# Charge and fit on an arginine-rich surface of GatD

A surface crowded with arginines poses a problem of selection. Their positive charges invite carboxylates, but acids and nonpolar patches lie among them, and any polar group entering an interface must give up some of its water. A 77-residue minibinder faced such a surface on the bacterial protein GatD, a subunit of lipid II isoglutaminyl synthase (glutamine-hydrolyzing). All structures and binding outcomes here were predicted from modelled interfaces, and none was measured.

Target sequence: MTSRDSAVRICVLYPELLGTYGDGGNARVLSRRLAWRDIAAEVHTVGAGEAVPDSCDLYLVGGGEDGPQTQAARELQASGALHRAVDRGAVVFAVCAGMQILGSRFPDADGIDRPGLGLLDCVTMRVDRPRAVGELLTTDATVTGPGGSTVPLGPLTGFENHAGRTVAGSSAIALGRVEVGEGNGDGTEGVVTGRVIGTYLHGPALARNHRLADALLGLVVGADLLTPLDDADVEALRTERQAAARRDRVGSGHDSLHRRRRP

Starting binder: MKVKAEAEKDGEIYSVEIEGDESEISLLYRLVRVFSRDVPKGSSATLSIDGEIVEEFVYSPESLTQVVDRRELKQLL

Modelled complex:
């Protein structure tokens, strides 16, 4: 019987800067899926200005606005802890603004190109078009597993809300291919560089995409400890959202915003 | 099931009401899509489900998403 002697340590980085899109729920999903398997987890929340531990197993970097995003990038650059953690094999899951600052470059609030952390091989640019808002559905989603294996994830579903275009470099792979939505802007969604995974999926991304959650956990604890769970409720929601996303692509009903002046 | 969001800023009232047989979460995603296009950040907002106000918040794309995320997590966890 294989077991784990110590708790999985999950670090949530700067929730007051990068937690504004609800991505803090990803920590809850990961903790619950470990607990359902009798694997202990500890969640460490690091606020702005606080020391970042370099000893955690998994780091979560959520989404936020452009000003707070730039501050978060600056603090992580000055710390160096996330780089040291990745060098030791830590897993990083980054959403939206979190993915953008982990790249090599990203635009600040004024649209000025700023250096990122360089942990994801990608560049993010601001585009002069309406924000990408709505259902995001991807296919052929994979991450890199132990020994360089390909771990298939099935379709990924969620919600996107961003104004970025992300271009992966030659040492990265896409997380998936866009079926519905915008994603990176080139038919792909998200970026994978080793154990660093970025995505535009919200929702929180891991709640509805349980295979992605378990793939991240498998990198930390090994697949042998990830006994199957009863995911019937998650599968039912995934099926419904996939159908809904496909209807929206071909034109769904006439949902409209009504606007009036207060008398 | 019927979901409704209403927001007000600077004398302007914005609302969307969606009724359907879909799950609560599906109806809420349709609602977020409509609201996120045109409702100004900082509006005073409510979310109602079947006529009952279930949330009051200051609107932003973030806060509306957080409302929906909490409800999805409750369903799945």
């Amino acid at each position: 019987m294989t077991s784990r002697d110590s708790a999985v340590r999950i670090c949530v980085l700067y929730p007051e800067l990068l937690g504004t899109y609800g991505d803090g729920g990803n920590a809850r999903v990961l903790s619950r899926r470990l607990a359902w398997r009798d694997i202990a987890a500890e969640v460490h929340t690091v606020g702005a200005g606080e020391a970042v531990p370099d000893s955690c197993d998994l780091y979560l970097v959520g989404g936020g606005e452009d000003g707070p995003q730039t501050q978060a990038a600056r603090e992580l650059q000055a710390s160096g802890a996330l780089h040291r953690a990745v060098d030791r094999g830590a897993v990083v899951f980054a959403v939206c603004a979190g993915m953008q600052i982990l790249g090599s470059r990203f635009p600040d609030a004024d649209g000025i190109d700023r250096p990122g952390l360089g942990l994801l091989d990608c560049v993010t640019m601001r585009v002069d078009r309406p924000r990408a808002v709505g259902e995001l559905l991807t296919t052929d989603a994979t991450v890199t597993g132990p020994g360089g294996s390909t771990v298939p994830l099935g379709p990924l579903t969620g919600f996107e809300n961003h104004a970025g275009r992300t271009v992966a470099g030659s040492s990265a792979i896409a997380l998936g291919r866009v079926e519905v939505g915008e994603g990176n802007g080139d038919g792909t969604e998200g970026v994978v560089t080793g154990r660093v995974i970025g995505t535009y999926l919200h929702g929180p991304a891991l709640a509805r995409n349980h295979r992605l959650a378990d793939a991240l956990l498998g990198l930390v604890v090994g697949a042998d400890l990830l006994t199957p769970l009863d995911d019937a409720d998650v599968e039912a929601l995934r099926t419904e959202r996939q159908a809904a996303a496909r209807r929206d692509r071909v034109g769904s009903g006439h949902d409209s915003l009504h606007r009036r002046r207060r008398p | 099931m019927k979901v409704k969001a209403e927001a007000e800023k600077d004398g302007e009232i914005y609302s969307v009401e969606i009724e359907g047989d879909e799950s609560e979460i599906s109806l809420l995603y349709r609602l977020v899509r409509v609201f996120s296009r045109d409702v100004p950040k900082g509006s005073s907002a409510t979310l109602s489900i079947d006529g009952e106000i279930v949330e009051e918040f200051v609107y932003s794309p973030e806060s509306l998403t957080q409302v929906v995320d909490r409800r999805e997590l409750k369903q799945l966890l």

The binder laid its second strand along the target's C-terminal tail and set two helices against neighbouring helices and loops. Each variant carried one edit and was compared with the reference, the best design up to that point.

## D69Q

The binder's D69, in its second helix, lay against the target loop residues G203 and P204. Glutamine brought a predicted gain, and the variant became the reference. Q69 touched only G203, so added contacts did not explain the result. A longer, neutral side chain may have sat more comfortably against this uncharged loop.

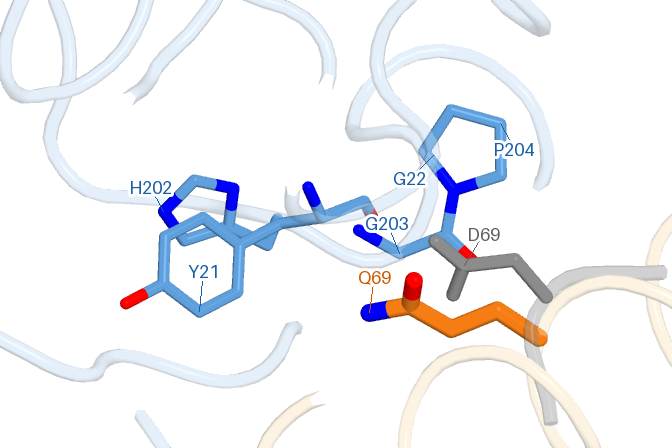
D69Q near target Y21, G22, H202, G203 and P204, with the old side chain gray, the new one orange and target residues blue. Throughout, dashed lines are the polar contacts of just the one model drawn; some don't hold up in repeat predictions, and the text doesn't count them.

## E22K

In the loop before the binder's first helix, E22 formed a salt bridge with target R247. The modelled interface deteriorated with lysine, and glutamate stayed. K22 put a positive charge beside the same arginine, probably turning attraction into repulsion.

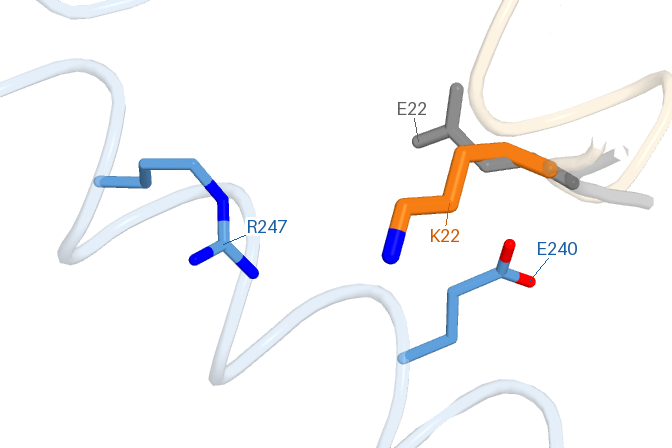
E22K with target E240 and R247.

## I25F

The binder's I25, in the first helix, rested on target L237. Phenylalanine was predicted to impair binding and was set aside. The ring only grazed target L237 and R241, and binder S23 and S26 lost hydrogen bonds to target E240 and R241. Despite new contacts along the second helix, the bulkier residue seemed to unsettle its polar neighbours.

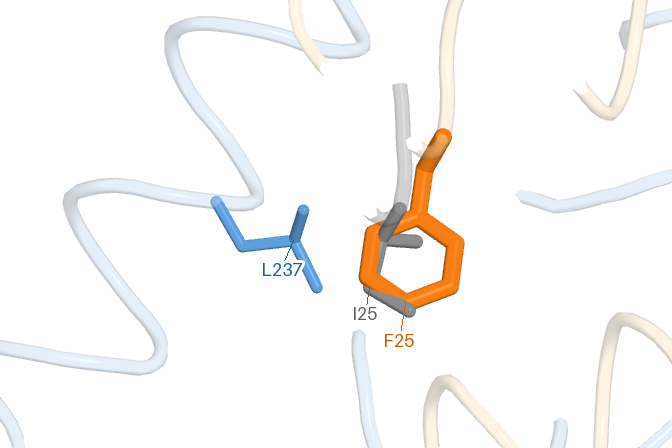
I25F beside target L237.

## S26R

Next along that helix, binder S26 hydrogen-bonded to both E240 and R241 of the target. The arginine variant was expected to be a weaker binder and was dropped. R26 reached target A244 and paired with D248, but also approached the like-charged R241. Both serine hydrogen bonds vanished, as did those from binder S23 to target E240, a loss the new salt bridge apparently could not repay.

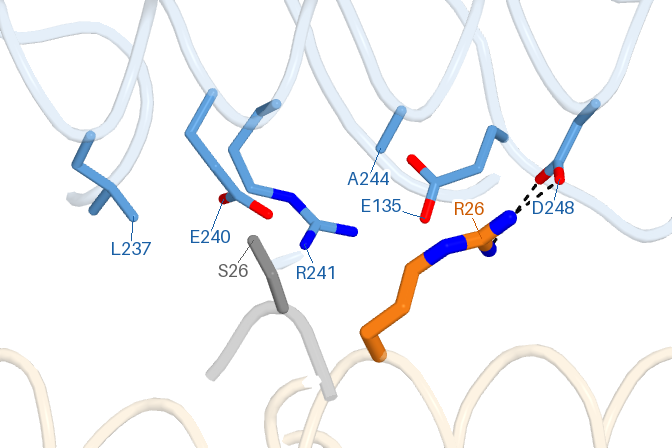
S26R among target E135, L237, E240, R241, A244 and D248.

## I25L

Leucine, an isomer of isoleucine, replaced binder I25 at its contact with target L237. The result was a predicted loss, so isoleucine remained. L25 still met L237, and a few contacts appeared elsewhere, leaving no obvious cause. Isoleucine's branching near the backbone may have fitted this spot better.

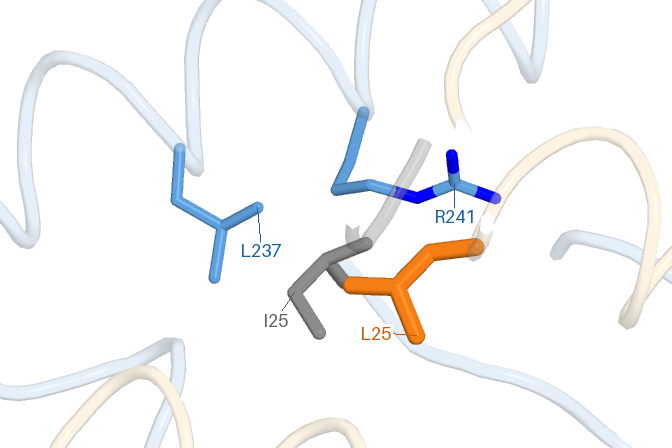
I25L with target L237 and R241.

## E72D

The binder's E72, in the second helix, formed a salt bridge with target R208 and leaned on L237. Shortening it to aspartate was predicted to be damaging, and the edit was not kept. D72 preserved the bridge but no longer reached L237. Keeping the ion pair was thus insufficient, and the shorter arm may have placed its charge less favorably.

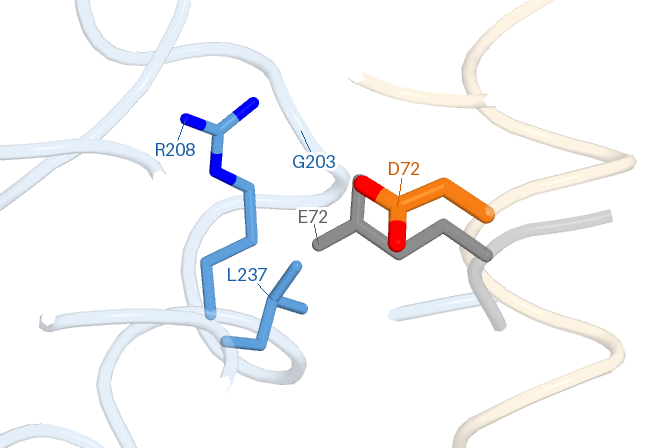
E72D with target G203, R208 and L237.

## E72K

Lysine reversed the charge of the same binder glutamate, the partner of target R208 and L237. The modelled interface deteriorated sharply, and the reference stood. K72 retained the contact with L237 but lost the salt bridge. Bringing a positive group into the neighbourhood of R208 was the likely source of so large a penalty.

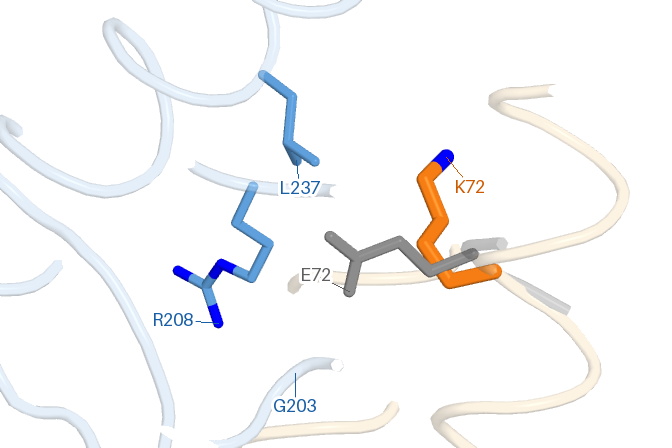
E72K with target G203, R208 and L237.

## S26D

Aspartate took the place of binder S26, the hydrogen-bond partner of target E240 and R241. This was predicted to impair binding, and serine was retained. D26 formed salt bridges with target R241 and R247 but lay near the acidic E240. Meanwhile binder E22 lost its bridge to R247, and S23 its backbone hydrogen bond to E240. With both charges faring poorly, a small neutral hydroxyl seemed better suited to this mixed patch.

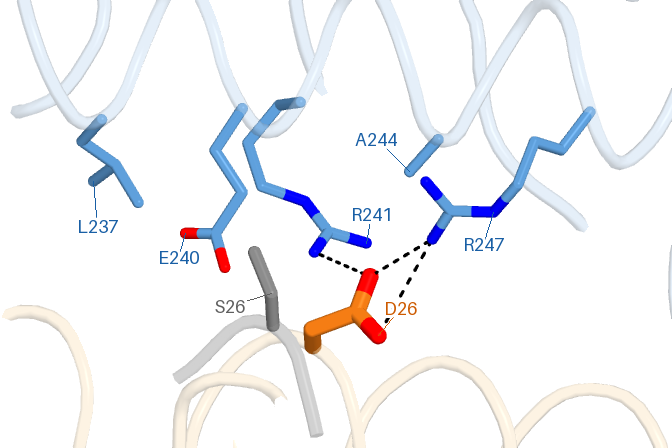
S26D among target L237, E240, R241, A244 and R247.

## L73F

In the second helix, binder L73 packed against target R28 and P204. Phenylalanine gave a predicted loss and was discarded. F73 added contacts with target G25, V29 and A207, yet binder E72 parted from target L237, and binder L76 from target V234. The ring may have made room for itself at its neighbours' expense.

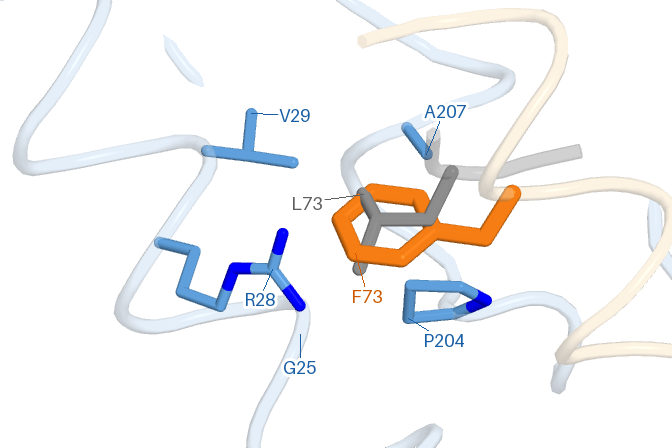
L73F among target G25, R28, V29, P204 and A207.

## E72G

Glycine removed the side chain of binder E72, which had engaged target R208 and L237. The edit was predicted to be tolerated, with essentially no change, and the reference kept glutamate. G72 only brushed target G203, while binder Y29 gained packing and a hydrogen bond with R208. The salt bridge therefore appeared dispensable. Y29 had made the same contacts in the aspartate variant, however, so they did not explain why glycine fared better.

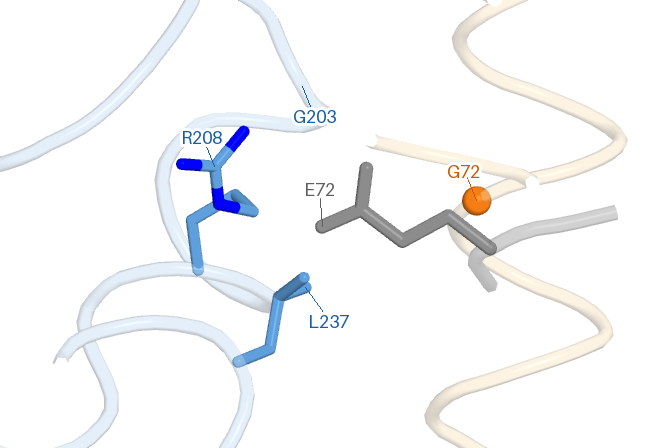
E72G with target G203, R208 and L237.

## L77F

The binder's terminal L77 lay on R28, V29 and R32 of a target helix, and its backbone hydrogen-bonded to R32. With phenylalanine, the design was expected to be a weaker binder and was not carried forward. F77 touched the same three residues, but the hydrogen bond disappeared and binder L76 again left target V234. The ring probably shifted the end of the chain.

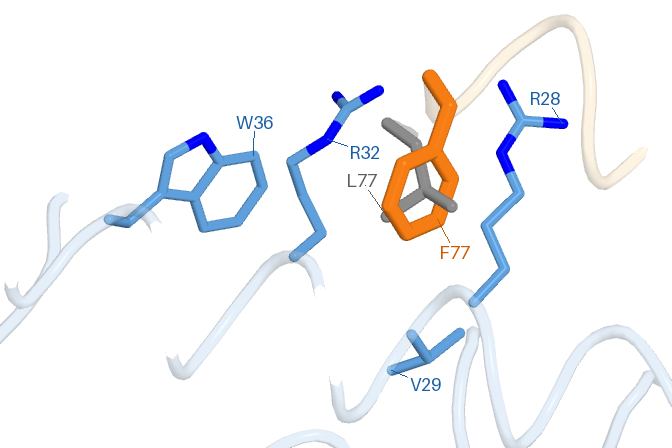
L77F with target R28, V29, R32 and W36.

## S15E

In the binder's second strand, S15 paired with target H258 through the backbone. Glutamate was predicted to be advantageous and joined Q69 in the reference. E15 kept the backbone bond, packed against H258 and formed a salt bridge with target R260. The benefit plausibly came from adding a complementary charge without disturbing the strand pairing.

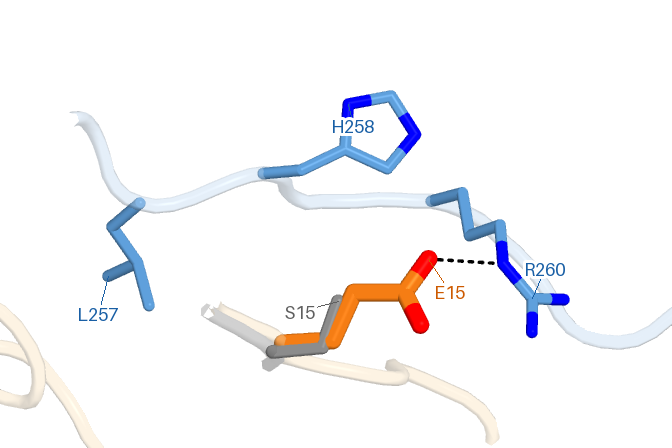
S15E with target L257, H258 and R260.

## Q69N

Asparagine shortened binder Q69, which touched target G203, by one methylene. The modelled interface deteriorated, so glutamine stayed. N69 kept that contact and even hydrogen-bonded to the backbone of target Y21, so the contacts offered no clear explanation. Since both residues were neutral amides, length seemed to matter here.

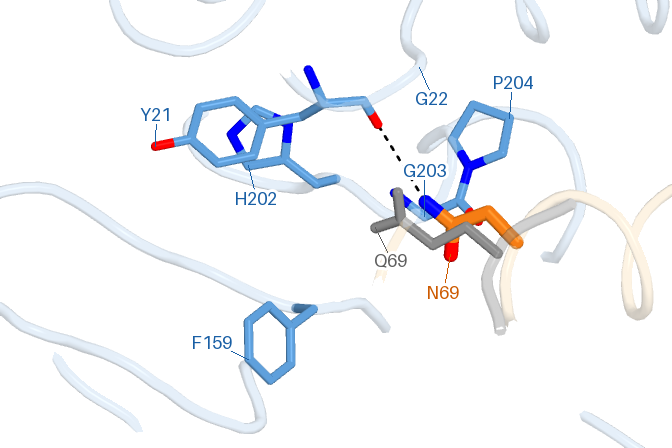
Q69N near target Y21, G22, F159, H202, G203 and P204.

## R37W

The binder's R37, late in the first helix, had no lasting contact with the target. Tryptophan produced a predicted loss and was rejected. W37 did reach target V133, and the cause of the loss was unclear. One small nonpolar contact may have been poor compensation for accommodating so large a ring.

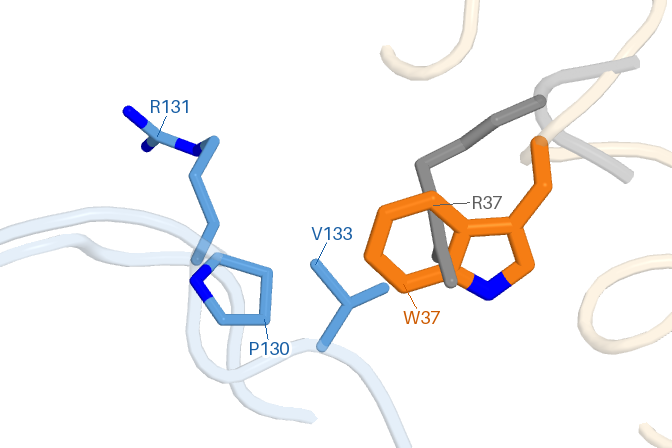
R37W near target P130, R131 and V133.

## T65R

In the second helix, binder T65 rested against target F159. Arginine was predicted to improve binding and entered the reference alongside E15 and Q69. R65 touched target Y21 as well as F159. Arginine's long chain and flat, charged tip often lie well against aromatic rings, which may explain its success on an otherwise arginine-rich target.

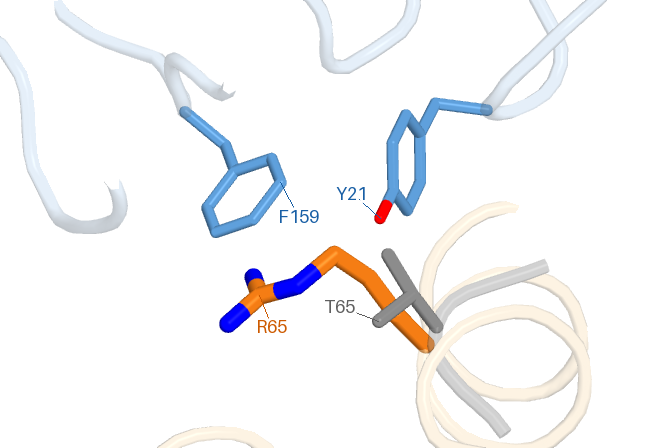
T65R with target Y21 and F159.

## Q69D

Binder Q69, by now touching target Y21 as well as G203, was returned to the original aspartate. The reversion was predicted to be damaging, and glutamine was kept. D69 held on to G203 but lost Y21. Together with the asparagine result, this suggested that glutamine's reach was useful.

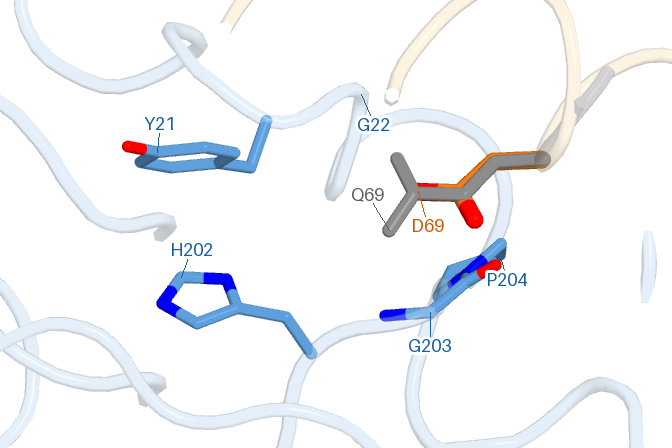
Q69D near target Y21, G22, H202, G203 and P204.

## R70K

The binder's R70, in the second helix, made no persistent contact with the target. Lysine left predicted binding about the same and was not adopted. K70 likewise found no partner, as might be expected of a conservative exchange away from the interface, although binder D10 lost a backbone hydrogen bond to target R261.

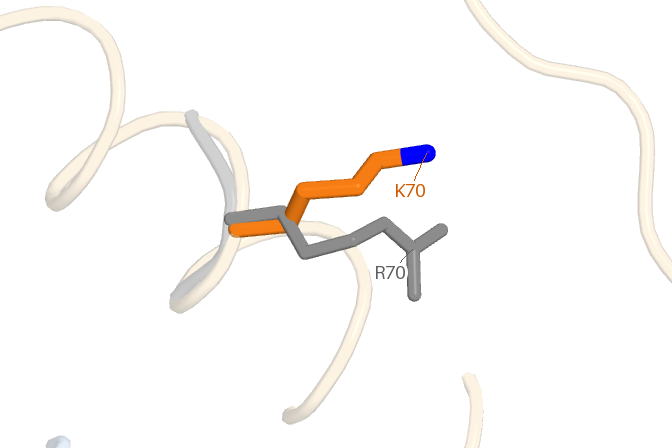
R70K, with no target residue close enough to be drawn.

## The resulting design

The best design combined D69Q, S15E and T65R, and was expected to be a much stronger binder than the starting one. Its interface was predicted with confidence.

Final binder: MKVKAEAEKDGEIYEVEIEGDESEISLLYRLVRVFSRDVPKGSSATLSIDGEIVEEFVYSPESLRQVVQRRELKQLL

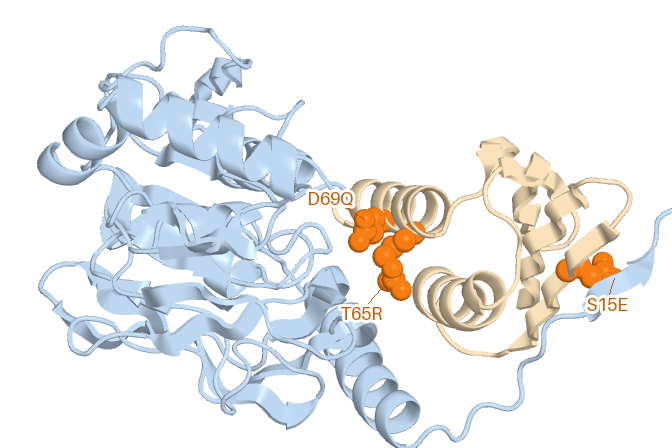
The whole final complex, with the target pale blue, the binder pale orange and side chains that differ from the start as orange spheres.

## What this target wanted

The predictions favored backbone pairing with the target's tail, flanked by acids. Binder E6, E8, E12 and E15 met target R259 to R262, while Y14, V16, V34, F35 and V39 gathered around target L257. Of these binder positions, only 15 was varied. Beyond the strand, they favored an acid at binder position 22 facing target R247, and a small neutral serine at 26 between target E240 and R241.

Along the helices, the modelled interface preferred the original aliphatic shapes at binder I25, L73 and L77, the long neutral glutamine at 69, and arginine at 65 against target Y21 and F159. Position 72 accepted glutamate or glycine, but not aspartate.

The predictions argued against positive charge at binder positions 22 and especially 72, either charge at 26, and large aromatics at 25, 37, 73 and 77. A new contact was no assurance of a predicted gain, particularly when neighbouring residues lost theirs.